# Edits to a minibinder against a Bacteroidota STAS domain protein

The target was a STAS domain-containing protein from unclassified Bacteroidota.

Target sequence: MSRTKTITYKGEDIFYMDFSNAKDRQEVSDVMKDSIAYIRNQPLGSVMALTNMENIFFNMDIKDDFQHFIKDNKPYIKTSSLFGLSGLARILFNGLMKITGRDIRSYETMIDAQEFLLKRN

Starting binder sequence: DFEEFEFYDADDLEFLIEDAERDIRELRIIMAQLRVKIAQLEEAISRDPGDEEARRYLEIFQQDLVELKEELREQQERLRALKEALAAQ

A model of the two together, with the target as the first chain:
């Protein structure tokens, strides 16, 4: 099953990135590579991004990879949210948000994260 | 808390114990990595006291370490509670 795809939710196209259960840096990197290929071909400020972080393996190398990923994608993103972040990954990702100055909203469930994206248009 | 485990069977408890033990191992590894990065930042600041970016990163990483230490304590407490529940089976 593809880890990246466009989904339609209440009439809006959302770009979905599924990092769930990624067990090492290579799996995380593969999802990032596919995501970059889509995002960088979109108009600036156009992408509504939804990220699944459930049970993701996380460490300092992956945190650094996300830092570059988030920074480089920023010009293309209209709005972004994620769900399923917990434990160690939540702590490190929250620290990453402080570093980058980004406020990517985090929710427990996919539905809540999707609703945030619609509220933001 | 401890009361939320009283309805789990031994197989459930052993699975949760394994999860907690894995989480503790991962936390200890990440904390060790973070301490190395903190030491590197402290050294960089010693060489260039005006490096504001290094000071900002240091503050963030130190706070991360505080939060990871608290998460470690919570997981260790959870592990003890799970082992006590299993022993009561």
């Amino acid at each position: 099953m593809s880890r990246t795809k466009t989904i339609t939710y209440k009439g809006e196209d959302i770009f979905y990135m599924d990092f769930s259960n990624a067990k090492d840096r290579q799996e995380v990197s593969d999802v990032m590579k596919d995501s970059i290929a889509y995002i960088r071909n979109q108009p600036l400020g156009s992408v509504m991004a939804l990220t699944n972080m459930e049970n993701i393996f996380f460490n300092m190398d992956i945190k650094d990879d996300f830092q570059h990923f988030i920074k480089d994608n920023k010009p293309y993103i209209k709005t972004s949210s994620l769900f399923g972040l917990s434990g160690l990954a939540r702590i490190l990702f929250n620290g990453l948000m402080k570093i980058t100055g980004r406020d990517i909203r985090s929710y427990e469930t996919m539905i809540d994260a999707q609703e945030f994206l619609l509220k933001r248009n | 808390d401890f009361e939320e485990f009283e309805f789990y069977d031994a197989d459930d408890l052993e699975f949760l114990i394994e999860d907690a033990e894995r989480d503790i191992r991962e936390l200890r590894i990440i904390m060790a990595q973070l301490r190395v990065k903190i030491a590197q930042l402290e050294e960089a600041i010693s060489r260039d006291p005006g490096d504001e970016e290094a000071r900002r990163y240091l503050e963030i990483f130190q706070q991360d370490l505080v939060e990871l230490k608290e998460e470690l304590r919570e997981q260790q407490e959870r592990l003890r509670a799970l082992k006590e529940a299993l022993a009561a089976q």

All structures and binding outcomes described here are computed predictions, with no affinity measurements behind them.

## Step 1: L to S at position 68

Changing L to S at position 68, in the binder's second helix, made predicted binding far weaker. L68 had packed against target I91, and the variant could not be placed on the target with confidence. Serine's small polar side chain probably left too little hydrophobic contact in this background. The starting design remained the current lead.

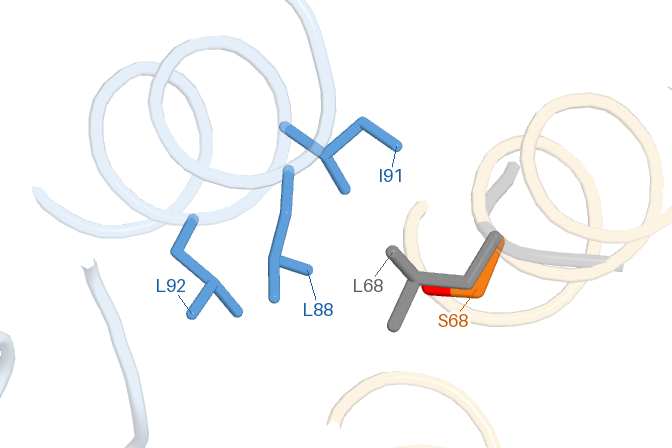
L to S at position 68 near target L88, I91 and L92, with the old side chain in gray, the new one in orange and target residues in blue. Dashes in these pictures mark polar contacts in a single prediction; the discussion ignores those that don't recur across predictions.

## Step 2: Q to L at position 33

With Q to L at position 33, in the first helix, the design ranked far worse, and the edit was dropped. Q33 had only grazed target M60. Leucine might seem a natural partner for methionine, but no reliable complex emerged, and the contacts did not explain why.

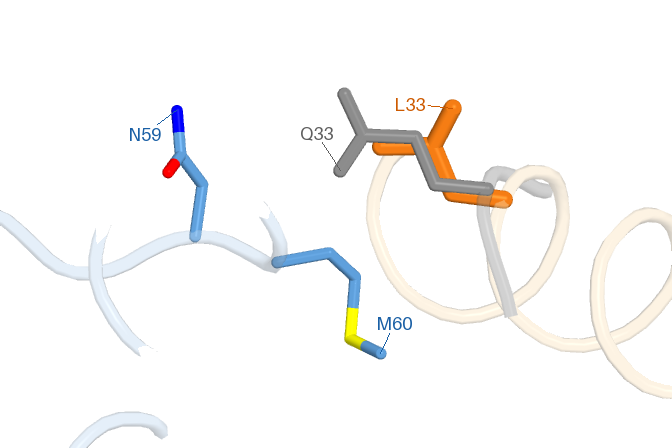
Q to L at position 33, laid onto the earlier pose, beside target N59 and M60.

## Step 3: D to M at position 64 and L to S at position 68

Combining D to M at position 64 with L to S at position 68, both in the second helix, made predicted binding far stronger. This design became the current lead, carrying both edits forward.

D64 had lain at the fringe of target K63, I91 and G95, whereas M64 packed against target L92 and G95. S68 only brushed target I91. In the first helix, binder R22 gained contact with target F57 and a hydrogen bond to the backbone of target K23.

The design differed from that of step 1 only at position 64, which pointed to methionine as the source of the gain. It probably replaced a poorly accommodated charge with a flexible nonpolar chain, able to lie close against glycine. Whether serine contributed in its presence was not established.

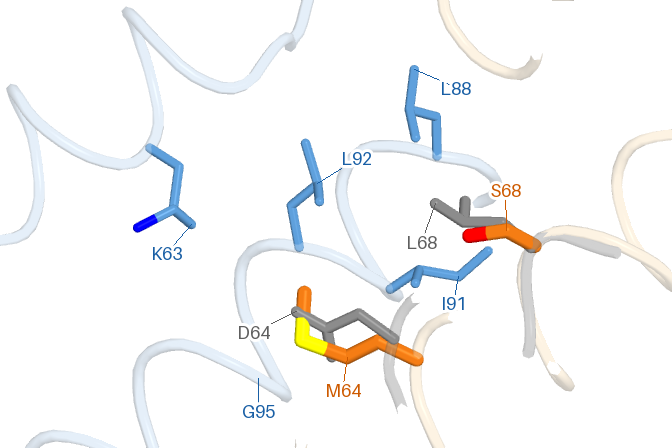
D to M at position 64 and L to S at position 68, with target K63, L88, I91, L92 and G95.

## Step 4: D to A at position 23

Replacing D with A at position 23, in the first helix, left predicted binding essentially unchanged. Neither residue made a lasting contact with the target, which likely explained the tolerance. Binder M64 additionally reached target I91, but the edit was not retained.

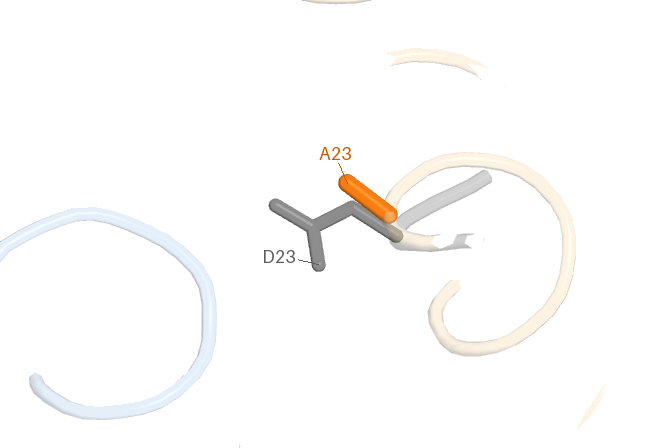
D to A at position 23, with no target residue near enough to be drawn.

## Step 5: M to W at position 64

M to W at position 64 was expected to hurt binding severely, and the current lead kept methionine. M64 had rested on target L92 and G95, while the tryptophan variant had no dependable binding mode. Its large, rigid ring probably could not fit so close to the target helix, suggesting that shape mattered here as well as hydrophobicity.

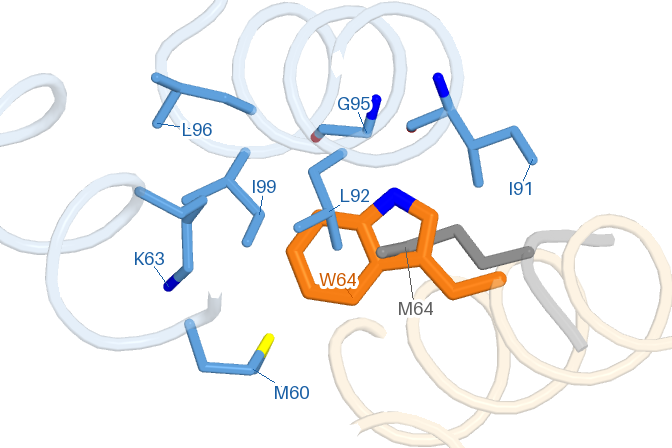
M to W at position 64 among target M60, K63, I91, L92, G95, L96 and I99.

## Step 6: F to T at position 61

The design with F to T at position 61, in the second helix, ranked worse and was set aside. F61 had packed against target I99, but T61 made no sustained contact, and binder R22 lost its hydrogen bond to target K23. Threonine was probably too short and polar to replace the ring's cover over the isoleucine.

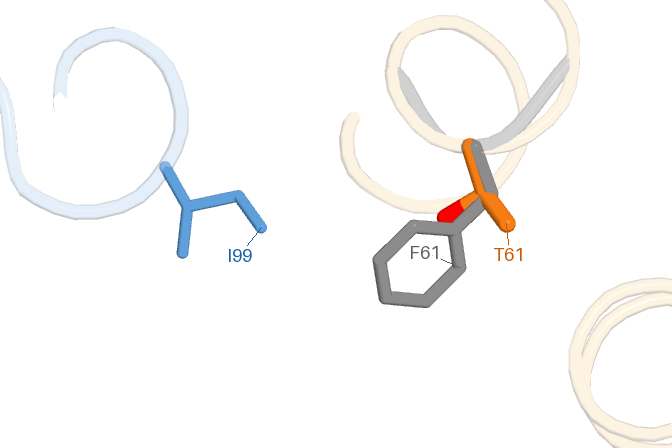
F to T at position 61 beside target I99.

## Step 7: L to K at position 34

Predicted binding was far weaker after L to K at position 34, in the first helix, so leucine stayed. L34 had no persistent target contact, yet the variant could not be confidently positioned. Lysine may have brought charge too near the hydrophobic interface or disturbed packing between the binder's helices; the contacts did not settle the cause.

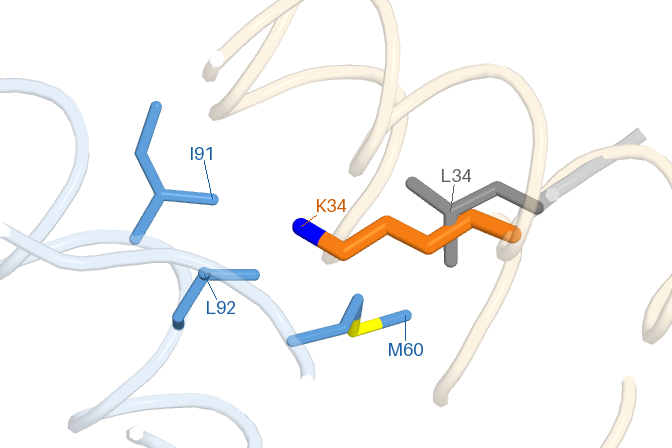
L to K at position 34, laid onto the earlier pose, with target M60, I91 and L92.

## Step 8: L to K at position 34 and K to W at position 37

Pairing L to K at position 34 with K to W at position 37 also ranked far worse, and neither edit was kept. K37, about a turn beyond L34, had packed against target M60, but the variant gave no trustworthy complex. Because K34 alone had caused a large loss, the result showed only that W37 did not compensate for it.

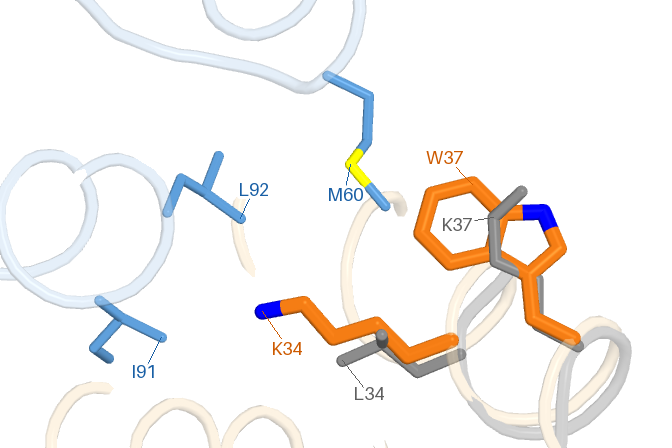
L to K at position 34 and K to W at position 37, laid onto the earlier pose, with target M60, I91 and L92.

## Step 9: Y to R at position 57 and E to R at position 71

Together, Y to R at position 57 and E to R at position 71 were expected to hurt binding greatly, and both were discarded. In the second helix, Y57 had lightly touched target I99, and E71 had packed against target G87 and I91. The variant's placement was uncertain. Long cationic side chains may have suited these nonpolar surfaces poorly, but neither edit could be singled out.

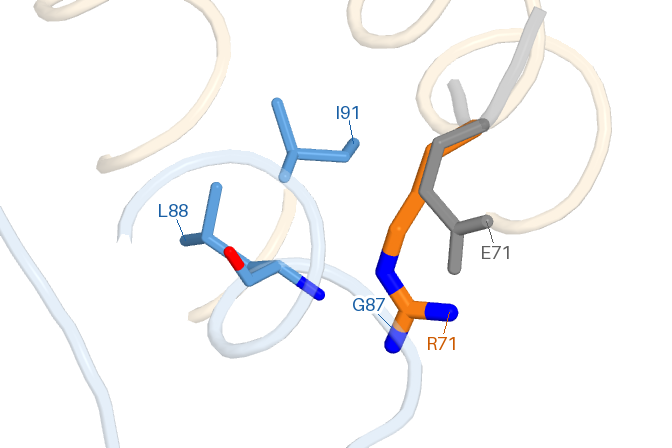
E to R at position 71 near target G87, L88 and I91.

## Step 10: R to W at position 22

R to W at position 22 made predicted binding far weaker and was not adopted. R22 had packed against target F57 and hydrogen-bonded to the backbone of target K23. The variant bound the model target in a different orientation, with W22 against target R105 and S106. The bulky ring may have favored another surface at the expense of the original fit.

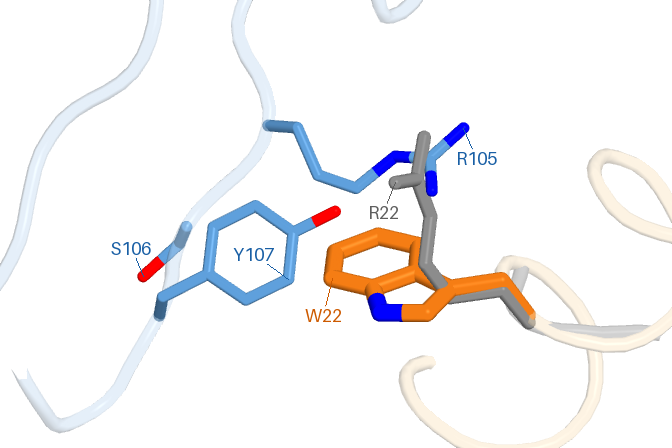
R to W at position 22, with the old binder laid onto the new pose, near target R105, S106 and Y107.

## Step 11: M to K at position 64

With M to K at position 64, the design ranked far worse, leaving the current lead in place. Methionine's packing on target L92 and G95 gave way to an unreliable pose. Lysine is similarly long and flexible, so its charge was the likely problem. Taken with aspartate and tryptophan, this suggested a site suited to a slender, uncharged side chain.

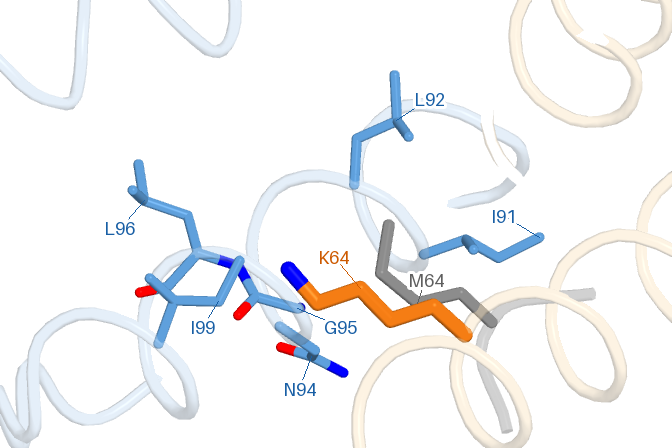
M to K at position 64, laid onto the earlier pose, with target I91, L92, N94, G95, L96 and I99.

## Step 12: I to T at position 60

I to T at position 60, in the second helix, made little difference to predicted binding and was not carried forward. Binder I60 had packed against target K98 and I99, whereas T60 met target G95 and I99. Threonine's similar branching probably preserved enough packing. Binder M64 gained target I91, and binder R22 lost its hydrogen bond to target K23, suggesting that this bond was dispensable.

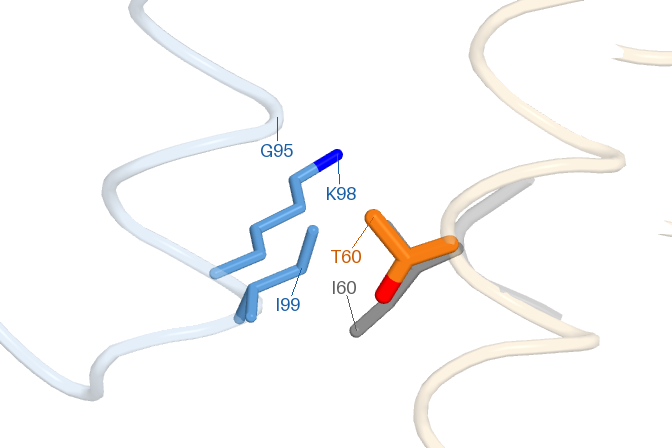
I to T at position 60 with target G95, K98 and I99.

## Step 13: E to W at position 26

Changing E to W at position 26, in the first helix, was expected to hurt binding, and the edit was dropped. Both residues packed against target F57. Binder L34 gained target M60 and binder I60 gained target G95, but binder R22 lost its contacts with target K23 and F57. The large ring may have crowded this loop without offering a better interaction.

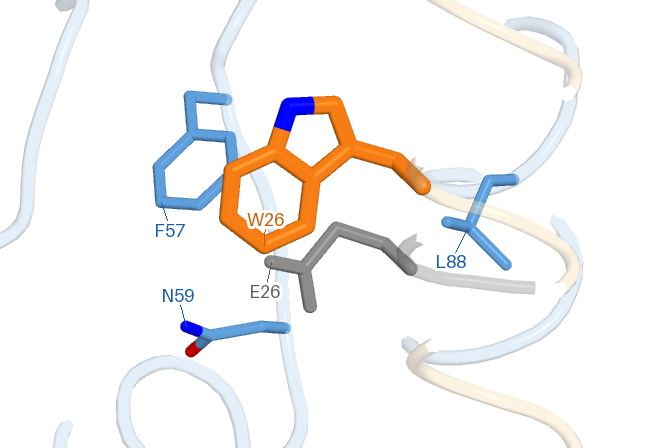
E to W at position 26 near target F57, N59 and L88.

## Step 14: I to V at position 30

The design with I to V at position 30, in the first helix, ranked better and became the current lead. I30 had packed against target N59, L88 and L92. V30 retained both leucines and met target M60 in place of N59. Removing one carbon while keeping a branched, nonpolar side chain may have let the helix settle more comfortably.

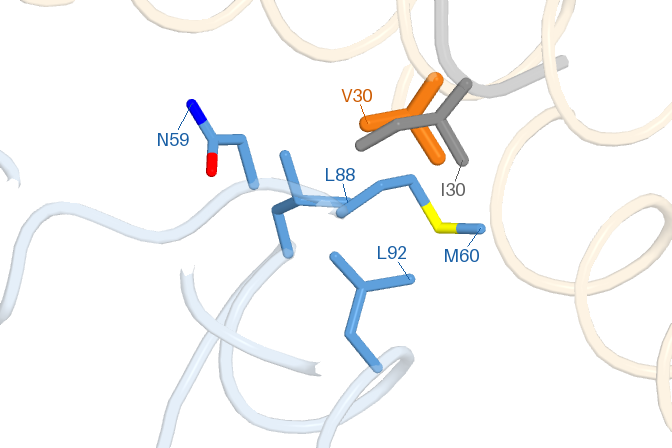
I to V at position 30 among target N59, M60, L88 and L92.

## Step 15: E to N at position 26

Predicted binding was stronger after E to N at position 26, and the edit joined the current lead. N26 kept glutamate's contact with target F57 and added a hydrogen bond to the backbone of target F58. Binder V30 also reached target N59 and binder L34 reached target M60, while binder R22 left target F57. A short, neutral amide probably matched the loop backbone better than charged glutamate or bulky tryptophan.

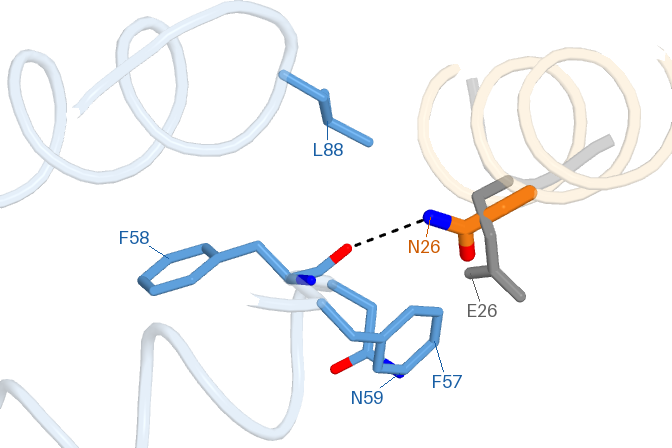
E to N at position 26 with target F57, F58, N59 and L88.

## Step 16: I to T at position 60

On the updated current lead, I to T at position 60 again ranked about the same, and isoleucine was retained. Binder I60 had packed against target G95, K98 and I99, and T60 kept G95 and I99. Contact with target K98 from this position therefore seemed to contribute little.

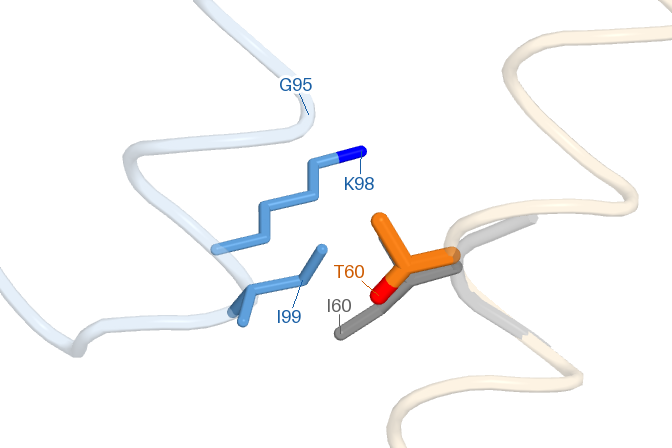
I to T at position 60 beside target G95, K98 and I99.

## The final design and what the target favors

The best design came from step 15 and carried E to N at position 26, I to V at position 30, D to M at position 64 and L to S at position 68. It ranked far better than the start, and its interface was predicted with confidence.

Final binder sequence: DFEEFEFYDADDLEFLIEDAERDIRNLRIVMAQLRVKIAQLEEAISRDPGDEEARRYLEIFQQMLVESKEELREQQERLRALKEALAAQ

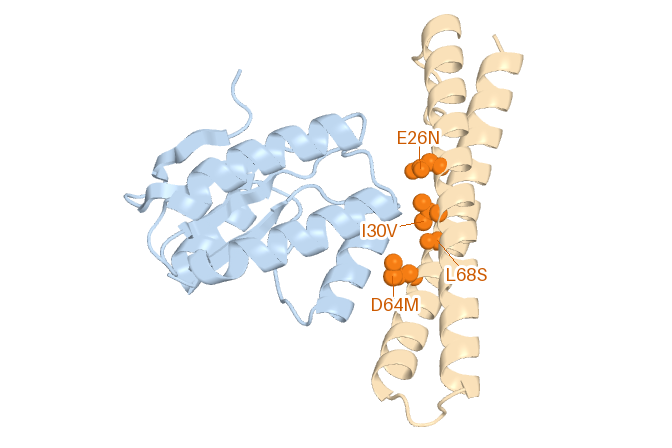
The final complex, with the target in pale blue, the binder in pale orange and side chains that differ from the start as orange spheres.

The predictions favored nonpolar cover over target M60, L88, I91, L92, G95 and I99. Binder position 64 was central and did best with flexible methionine against target I91, L92 and G95. Position 30 favored compact valine, with binder L27 on target L88 and binder Q33 and L34 on target M60. Position 61 favored phenylalanine over threonine against target I99, alongside binder Y57, while position 60 accepted isoleucine or threonine.

Polar residues completed the modelled interface. Position 26 favored a small amide able to bond to the backbone of target F58. Binder R56 bonded to the backbone of target K98 and I99, and binder E67 and E71 lay against target I91, although these three were never varied alone.

The predictions argued against charge at binder positions 34 and 64, tryptophan at 22, 26 and 64, leucine at 33, and paired arginines at 57 and 71. Serine at 68 was tolerated only alongside M64. Overall, they favored well-fitted nonpolar side chains bordered by backbone hydrogen bonds over added bulk.